Substitutions in an antibody against molybdopterin synthase sulfur carrier subunit

The surface this antibody covers is a patch of strands and loops where aromatic and aliphatic side chains lie among arginines. It belongs to the target, the molybdopterin synthase sulfur carrier subunit from Chloroflexota. Nothing here is measured; every structure and outcome is a prediction.

Target sequence: MCYTRRMKIYIRYFASLREITGRGEETLDVPEETSIATARTELIARYPGLQPIMQRCISAVNRHYVDAETLLQDGDELVFIPPMGGGVLREDRG

Starting antibody Fv: VH: QVQLVQSGAEVKKPGSSVKVSCKASGRMFTYFEISWVRQAPGQGLEWMGRIFYIDGDTNYAQKFQGRVTITADKSTSTAYMELSSLRSEDTAVYYCAHTPLFYRDDYFETYWGQGTTVTVSS VL: QSVLTQPPSASGTPGQRVTISCSGSSSNIGSFKVNWYQQLPGTAPKLLIYDNNRRPRGVPDRFSGSKSGTSASLAISGLQSEDEADYYCAADDSSLNSDVFGGGIKLTVL

Co-folded model of the target and the binder:
């Protein structure tokens, strides 16, 4: 298996991530079988200001909440949601 | 369960402005996108623009650029759409729609308000 | 003059399978997920299909969606009289930096 095959990932930035990157979205060209953790590392290398906040972000792929070890697939939309104060979601508080 | 309640019907003169509100009941919606969509009598749905509660960022359809302003107040879970320089062609039902940015289970939904009729006549 | 093209109408009889089409481009359907909305007469639209082929809770499995290239399809099997409605496809569009709807298709159940 040649891991040099490439795939396209769509990234959407919100809040402070949008401020740090200067954009609302971009396309990332990555090797096949790239994990979210690996993509995060590549984005931090590209945008060093992301490092302090990225560890606190929720990761979602195609709007589904996922763990950082999840492998990305071609055409996935990856979103990092920074923590926001104020609201309480109607899920378990404990 | 989420309910969206929009402000009441309006009758406006050409050249005036209208501001429609859309209040979400029951919970905070920090992680929602709010879209405004209108429907002229006997016509299809027309996307006007959106706002993200999380950062207040907006996108407007080119057709409405310069005439539409969408805002949101996270503290009251209320979004607003203001359309200025009204013309008879702006007569329509105006809908708000709320869509979550992400979800944990396989349950995804778009929540729609009941619609607000705006009539522009001389 | 919708960015996404749908035929203006379709019809079927109870029990029939009907397929409703939606044609776009590489800047919308070709790149982004397609949603479908059902609008019953006199009511607000309702999400029927999301992410090309997924159903929200409460939508029967006789509704199915698919996407191929720059086109999307909604299939309704076991057609029922309550399926008489307008149906809209929708997607993001990168060239317009906005969402786009199809022109809508009026489904009549005879």
């Amino acid at each position: 298996m040649c891991y040099t095959r490439r795939m396209k990932i769509y990234i959407r930035y919100f809040a402070s991530l949008r401020e740090i990157t200067g954009r609302g979205e971009e396309t990332l060209d990555v090797p096949e079988e790239t994990s979210i953790a690996t993509a995060r590392t590549e984005l931090i290398a590209r945008y060093p200001g992301l490092q302090p906040i990225m560890q606190r972000c929720i990761s979602a792929v195609n709007r589904h909440y996922v763990d950082a070890e999840t492998l990305l697939q071609d055409g996935d939309e990856l979103v990092f949601i920074p923590p926001m104060g104020g609201g309480v979601l109607r899920e378990d508080r404990g | 369960q989420v309910q969206l309640v929009q402000s009441g019907a309006e009758v406006k003169k050409p050249g005036s402005s209208v501001k429609v509100s859309c209040k979400a009941s029951g919970r905070m919606f920090t992680y929602f996108e709010i879209s405004w969509v209108r429907q002229a009598p006997g016509q299809g749905l027309e996307w006007m623009g959106r706002i993200f509660y999380i950062d207040g960022d907006t996108n407007y359809a080119q057709k409405f650029q310069g005439r539409v302003t969408i805002t949101a107040d996270k503290s009251t879970s209320t979004a607003y759409m203001e359309l200025s320089s009204l013309r008879s062609e702006d007569t329509a039902v105006y809908y708000c729609a709320h869509t979550p940015l992400f979800y944990r289970d396989d349950y995804f939904e778009t929540y729609w308000g009941q619609g607000t009729t705006v009539t522009v006549s001389s | 003059q919708s960015v996404l093209t749908q035929p203006p109408s379709a019809s079927g009889t109870p029990g029939q399978r009907v397929t409703i089409s939606c044609s776009g481009s590489s800047s919308n359907i070709g790149s982004f997920k397609v949603n479908w909305y059902q609008q019953l007469p006199g009511t607000a639209p309702k999400l029927l299909i999301y992410d090309n082929n997924r159903r929200p809770r409460g939508v029967p499995d006789r509704f199915s969606g698919s996407k191929s290239g720059t086109s999307a399809s909604l299939a309704i099997s076991g057609l029922q009289s309550e399926d008489e409605a307008d149906y809209y496809c929708a997607a993001d569009d990168s060239s317009l930096n906005s969402d786009v709807f199809g022109g809508g298709i009026k489904l009549t159940v005879l």

Numbering runs sequentially along each chain, following no antibody scheme.

1. What does heavy-chain Thr30→Ala do to binding? Nothing notable; predicted binding holds steady. This CDR-H1 threonine grazes target Met84 and Gly87, whereas alanine settles against Met84. The threonine hydroxyl seems dispensable, but the starting sequence remains the working design.

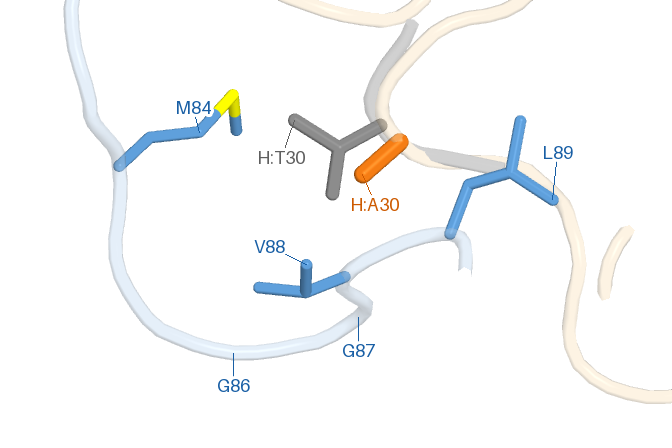
Heavy-chain Thr30→Ala, with the old side chain gray, the new one orange, and target residues including Met84 and Gly87 blue. Throughout, dashed lines are the polar contacts of just the one model drawn; the discussion ignores those that don't recur across predictions.

2. Does heavy-chain Arg27→Tyr hurt binding? Yes, it is predicted to. The CDR-H1 arginine has no lasting contact with the target, and the variant cannot be placed reliably, so contacts do not explain the loss. The substitution is dropped.

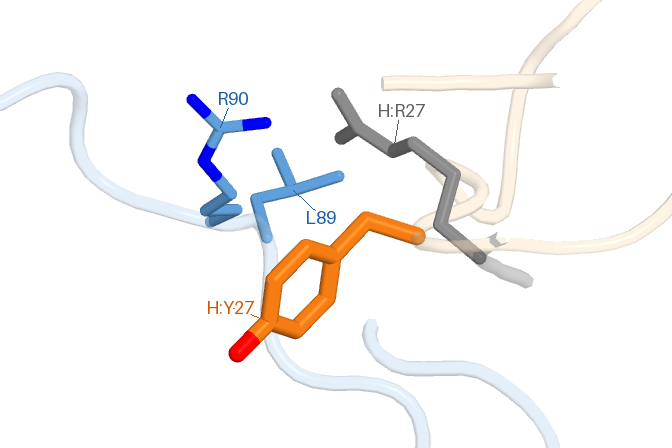
Heavy-chain Arg27→Tyr with target Leu89 and Arg90.

3. Is heavy-chain Phe52→Ile likely to harm binding? No, it is computed to be neutral. The CDR-H2 ring rests on target Phe14, which isoleucine only brushes. As the antibody shifts, heavy-chain Tyr31 and Phe102 reach Phe14, and the heavy-chain Leu101 backbone hydrogen-bonds to target Arg63, but heavy-chain Asp57 loses its packing and salt bridge with target Arg18. Gains and losses appear to cancel, and the working design stands.

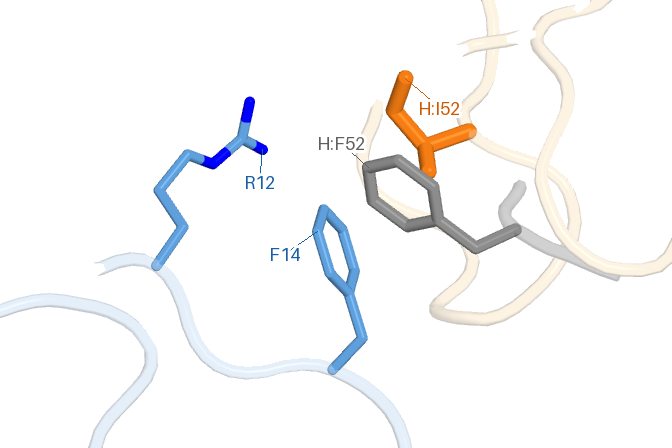
Heavy-chain Phe52→Ile with target Arg12 and Phe14.

4. With heavy-chain Tyr31→Trp/Arg104→Tyr and light-chain Lys33→Thr, would the antibody hold the target more firmly? No, far less firmly, by prediction. In the working design, Tyr31 in CDR-H1 lies against target Ile81, Met84 and Leu89 and hydrogen-bonds to the Met84 backbone. Arg104 in CDR-H3 meets target Tyr65, and Lys33 in CDR-L1 meets target Asn62. Disturbing all these loops together may be too much, but the variant has no dependable pose to show which change matters. It is set aside.

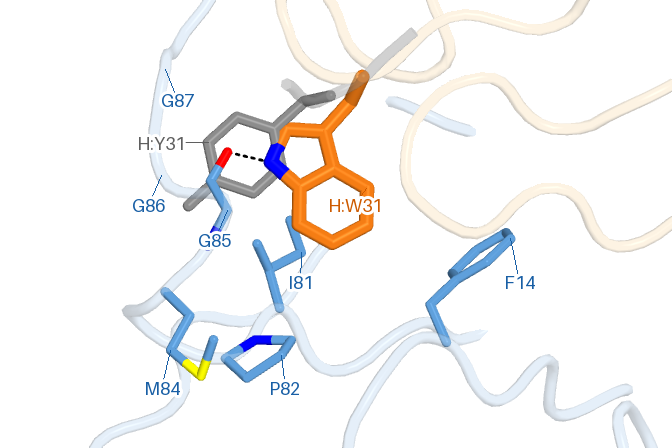
Heavy-chain Tyr31→Trp with target residues including Phe14, Ile81 and Met84.

5. Is the heavy-chain Gly26→Asp/Leu101→Glu/Asp106→Thr variant a stronger binder? No, it is modelled as far weaker and is not kept. Gly26 in CDR-H1 has no stable target partner, while in CDR-H3 Asp106 skims target His64 and Leu101 leans on target Phe14. Burying glutamate against that ring could be costly, though the variant's placement is uncertain and the other substitutions may contribute.

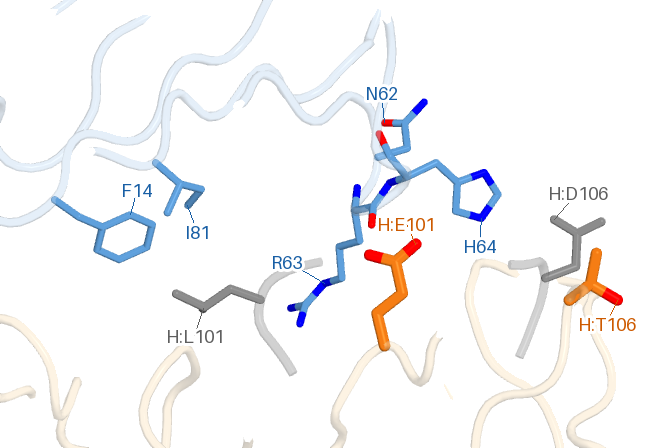
Heavy-chain Leu101→Glu/Asp106→Thr laid onto the earlier pose, with target Phe14, Arg63 and His64.

6. What is the consequence of heavy-chain Thr30→Ala/Phe52→Ile/Phe102→Tyr? Predicted binding is enhanced, and this becomes the working design. Phe102 in CDR-H3 contacts target Ile58, Arg63 and Ile81. Tyrosine gives up Ile58 but adds target Ala60 and Val79 on the strands and Phe14 and Tyr65 in the loops. A ring with a polar tip plausibly suits this mixed surface. Ala30 and Ile52 touch the target only lightly and were each neutral alone, which points to the tyrosine without isolating it.

The antibody also moves. Heavy-chain Tyr31 reaches target Phe14, while the heavy-chain Leu101 backbone and Asp105 hydrogen-bond to target Arg63 and His64, respectively. Heavy-chain Ile54 leaves target Met84, heavy-chain Asp55 loses its hydrogen bond to target Ala15, and heavy-chain Asp57 no longer rests on target Arg18.

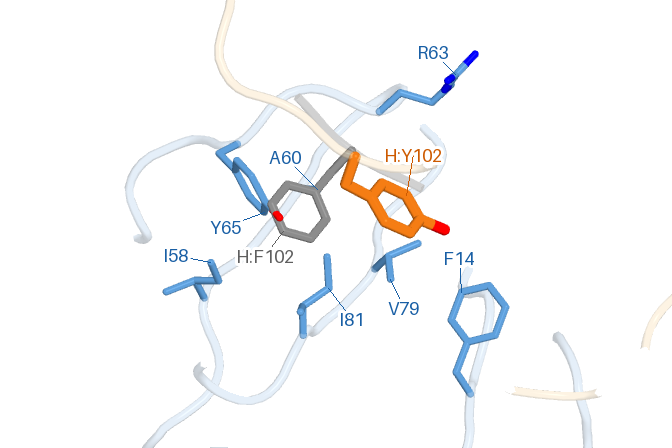
Heavy-chain Phe102→Tyr with target Phe14, Ile58, Ala60, Arg63, Tyr65, Val79 and Ile81.

7. What does heavy-chain Arg27→Gln/Asp55→Leu/Phe108→Asn do to binding? It greatly weakens predicted binding and is discarded. Replacing Arg27 removes a positive charge near target Arg90, and Phe108 in CDR-H3 only grazes target Arg63. Asp55 in CDR-H2, however, lies against target Phe14 and forms a salt bridge with Arg18 on a target helix. Leucine cannot make that bridge, a possible cause that remains unconfirmed without a reliable pose or a separate test.

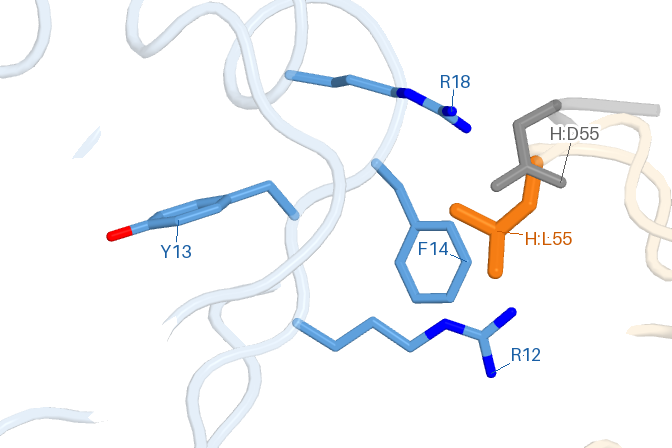
Heavy-chain Asp55→Leu laid onto the earlier pose, with target Arg12, Phe14 and Arg18.

8. Does heavy-chain Tyr53→Phe/Ile54→Lys/Arg104→Glu hurt binding? Yes, computed binding falls sharply, so the working design stays. Tyr53 in CDR-H2 has no persistent target contact, but Ile54 sits against target Phe14 and Arg104 against target Tyr65. Lysine would bring positive charge toward an arginine-bearing surface, and glutamate offers less length to lay along a ring. Either might matter, but no trustworthy structure emerges.

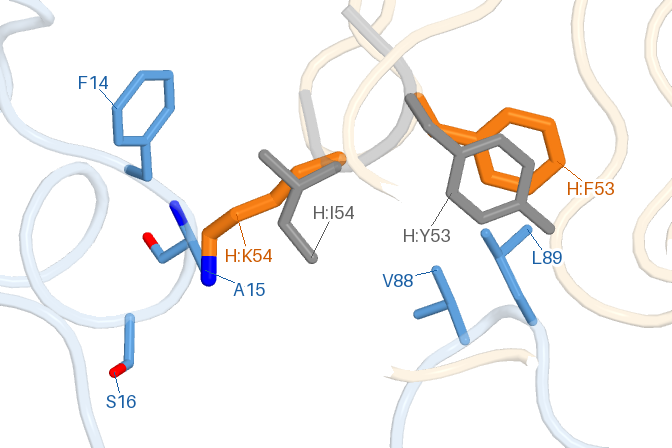
Heavy-chain Tyr53→Phe/Ile54→Lys laid onto the earlier pose, with target Phe14, Ala15 and Ser16.

9. Is heavy-chain Phe29→Val likely to be harmful? No, binding is expected to stay about the same. The CDR-H1 phenylalanine scarcely reaches target Leu89. In a shifted pose, valine rests on target Met84 and heavy-chain Asp55 gains a salt bridge to target Arg12. These new contacts bring no clear benefit, and Phe29 stays.

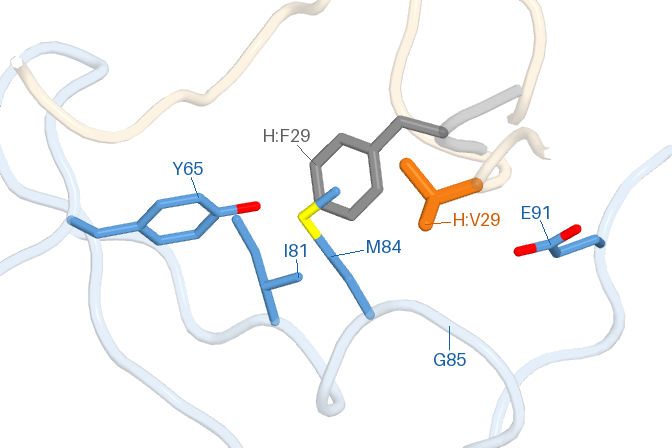
Heavy-chain Phe29→Val with target residues including Ile81, Met84 and Gly85.

10. With heavy-chain Asp105→Thr, would the antibody hold on more firmly? Yes, it is predicted to, and the substitution joins the working design. This CDR-H3 position trades a hydrogen bond to target His64 for packing against it. The pose shifts, and heavy-chain Asp55 pairs with target Arg12, although that same bridge brought no gain in round 9. Threonine may help because a neutral side chain sheds water more cheaply than a carboxylate.

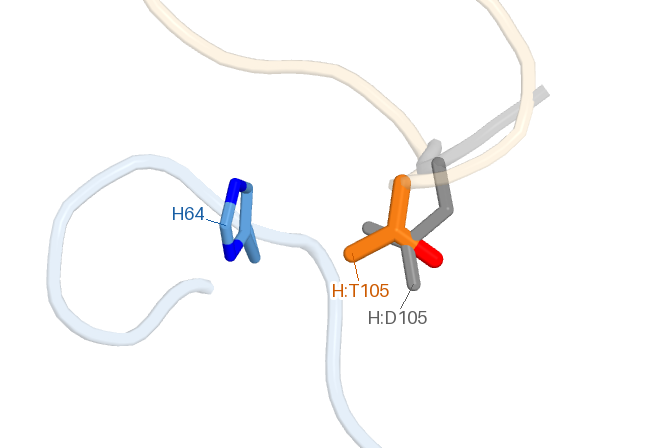
Heavy-chain Asp105→Thr with target His64, the old binder laid onto the new pose.

11. Is the heavy-chain Arg27→Tyr/Ile52→Asp/Tyr102→Phe variant a stronger binder? No, it is predicted to be much weaker and is dropped. Arg27 has no steady target partner, and Ile52 just brushes target Arg12. Tyr102 covers the patch around target Ala60, Val79 and Ile81, with its backbone hydrogen-bonded to target Tyr65. Losing its hydroxyl may matter, but the variant cannot be positioned with confidence, and Arg27→Tyr was unfavorable alone in round 2.

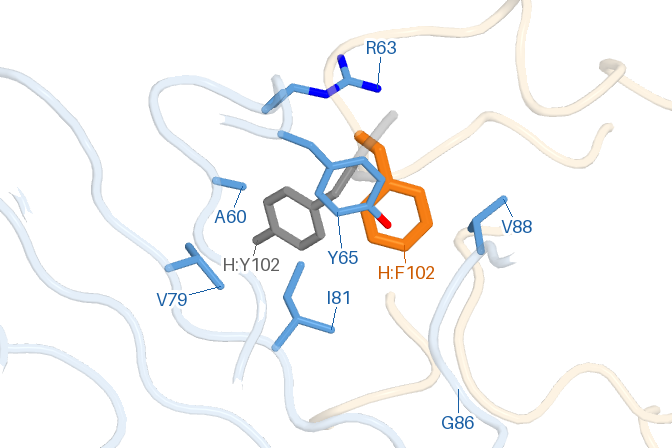
Heavy-chain Tyr102→Phe laid onto the earlier pose, with target Ala60, Arg63, Tyr65, Val79 and Ile81.

12. What follows from heavy-chain Tyr102→Leu? Modelled binding is greatly reduced, and tyrosine stays. Leucine is hydrophobic but lacks the flat ring and hydroxyl of the residue that spans target Phe14, Ala60, Arg63, Tyr65, Val79 and Ile81. No convincing pose results, yet this lone substitution suggests that hydrophobicity is not enough here.

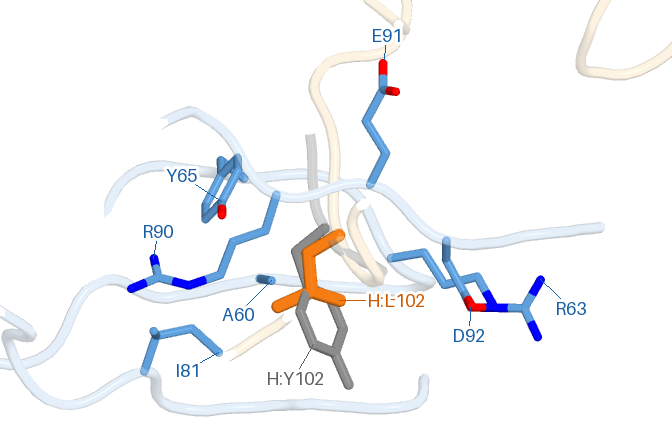
Heavy-chain Tyr102→Leu with target residues including Ala60, Arg63, Tyr65 and Ile81.

13. What does heavy-chain Tyr102→Val do to binding? It severely weakens predicted binding and is not kept. Valine still meets target Ala60, Tyr65 and Ile81 but loses Phe14, Arg63, Val79 and the backbone hydrogen bond to Tyr65. As the antibody shifts, heavy-chain Leu101 takes up Phe14, but target Arg12 loses its bridge to heavy-chain Asp55 and lies near the like-charged heavy-chain Arg50. Heavy-chain Phe29 also leaves target Val88. Valine seems too short for this site.

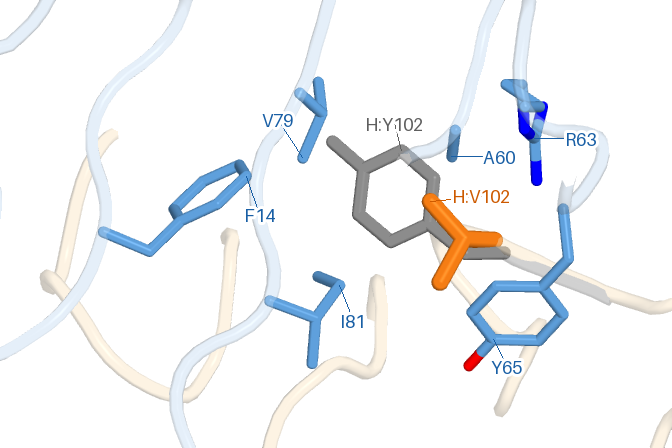
Heavy-chain Tyr102→Val with target Phe14, Ala60, Arg63, Tyr65, Val79 and Ile81.

14. Does heavy-chain Met28→Ser/Glu33→Ala/Tyr102→Phe hurt binding? Yes, the predicted loss is large, and the working design is unchanged. Neither Met28 nor Glu33 in CDR-H1 holds a target contact, so suspicion again falls on removing the hydroxyl from the closely packed Tyr102. The other two could shape their loop, however, and the variant's pose is too uncertain to decide.

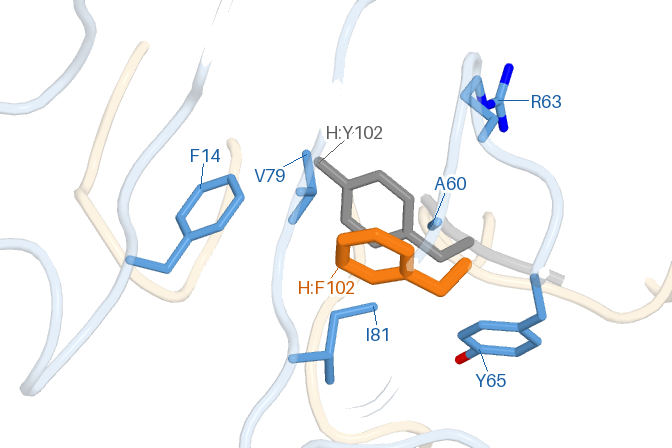
Heavy-chain Tyr102→Phe laid onto the earlier pose, with target Phe14, Ala60, Arg63, Tyr65, Val79 and Ile81.

15. Is heavy-chain Arg27→Tyr/Phe29→Val/Thr105→Asp likely to harm binding? Yes, it is computed to be harmful and is set aside. Position 27 remains without a stable contact. Phe29 rests on target Val88, whereas valine only skims target Gly87 and Leu89. Asp105 both hydrogen-bonds to and packs against target His64. The decline fits a cost for restoring that charge, as round 10 suggests, though looser CDR-H1 packing may contribute.

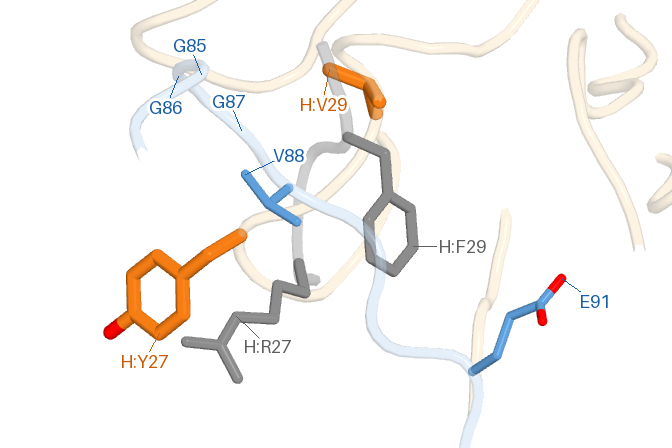
Heavy-chain Arg27→Tyr/Phe29→Val with target residues including Gly87, Val88 and Glu91.

16. With heavy-chain Arg27→Tyr/Ala30→Pro and light-chain Phe32→His, would the antibody grip more firmly? Yes, the predicted grip is firmer, and all three are kept. Ala30 lies against target Gly86 with a backbone hydrogen bond, and proline loses both interactions. Neither heavy-chain position 27 nor light-chain position 32 in CDR-L1 has a lasting contact before or after. The pose shifts, and heavy-chain Thr105 stops packing against target His64. Proline might stiffen CDR-H1, but the contacts do not explain the gain.

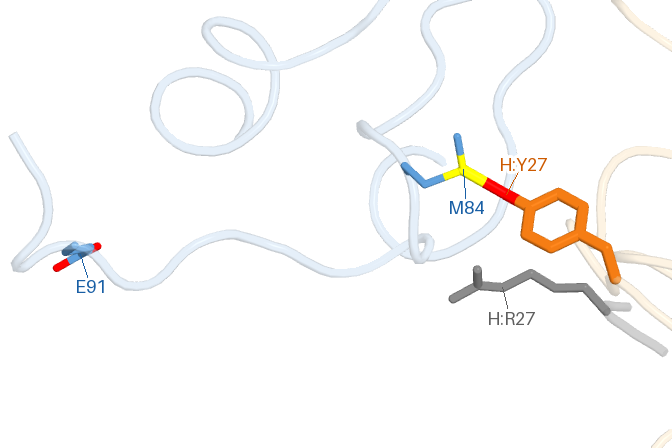
Heavy-chain Arg27→Tyr with target Met84 and Glu91.

The round 16 design is the best overall and is predicted to bind far better than the start. It carries heavy-chain Arg27→Tyr/Thr30→Pro/Phe52→Ile/Phe102→Tyr/Asp105→Thr and light-chain Phe32→His.

Final sequence: VH: QVQLVQSGAEVKKPGSSVKVSCKASGYMFPYFEISWVRQAPGQGLEWMGRIIYIDGDTNYAQKFQGRVTITADKSTSTAYMELSSLRSEDTAVYYCAHTPLYYRTDYFETYWGQGTTVTVSS VL: QSVLTQPPSASGTPGQRVTISCSGSSSNIGSHKVNWYQQLPGTAPKLLIYDNNRRPRGVPDRFSGSKSGTSASLAISGLQSEDEADYYCAADDSSLNSDVFGGGIKLTVL

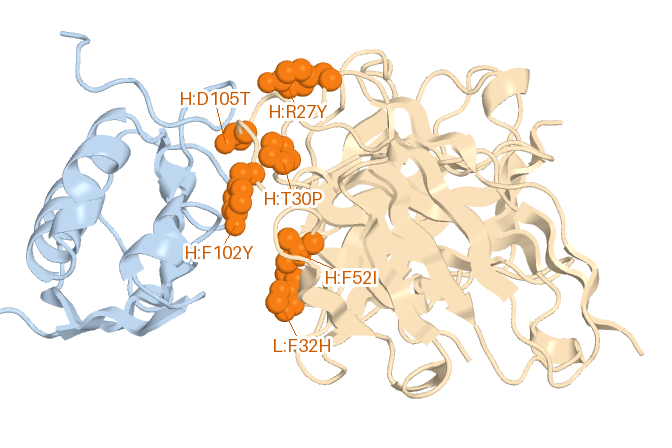
The final complex, with the target pale blue, the binder pale orange, and side chains that differ from the start as orange spheres.

Against this target, the predictions favor an interface centered on CDR-H3, with tyrosine at heavy-chain 102 covering target Ala60, Val79, Ile81 and the adjoining loops. Beside it, the backbones of heavy-chain Pro100, Leu101 and Tyr103 hydrogen-bond to target Arg63, and that of Tyr103 also to target Tyr65. Aromatic or aliphatic side chains, heavy-chain Tyr31 and Ile54, meet target Phe14. Acids complete the site: heavy-chain Asp55 pairs with target Arg12 and Arg18, heavy-chain Asp57 pairs with Arg12, and light-chain Asp51 hydrogen-bonds to target His64.

The predictions favor threonine over aspartate at heavy-chain 105 and argue most clearly against leucine or valine at 102. Phenylalanine there, charges at heavy-chain 54 or 101, and loss of the acid at heavy-chain 55 also look risky, though that evidence comes only from combined substitutions. Heavy-chain 29, 30 and 52 tolerate some change, while the effect of tyrosine at heavy-chain 27 may depend on the substitutions that accompany it.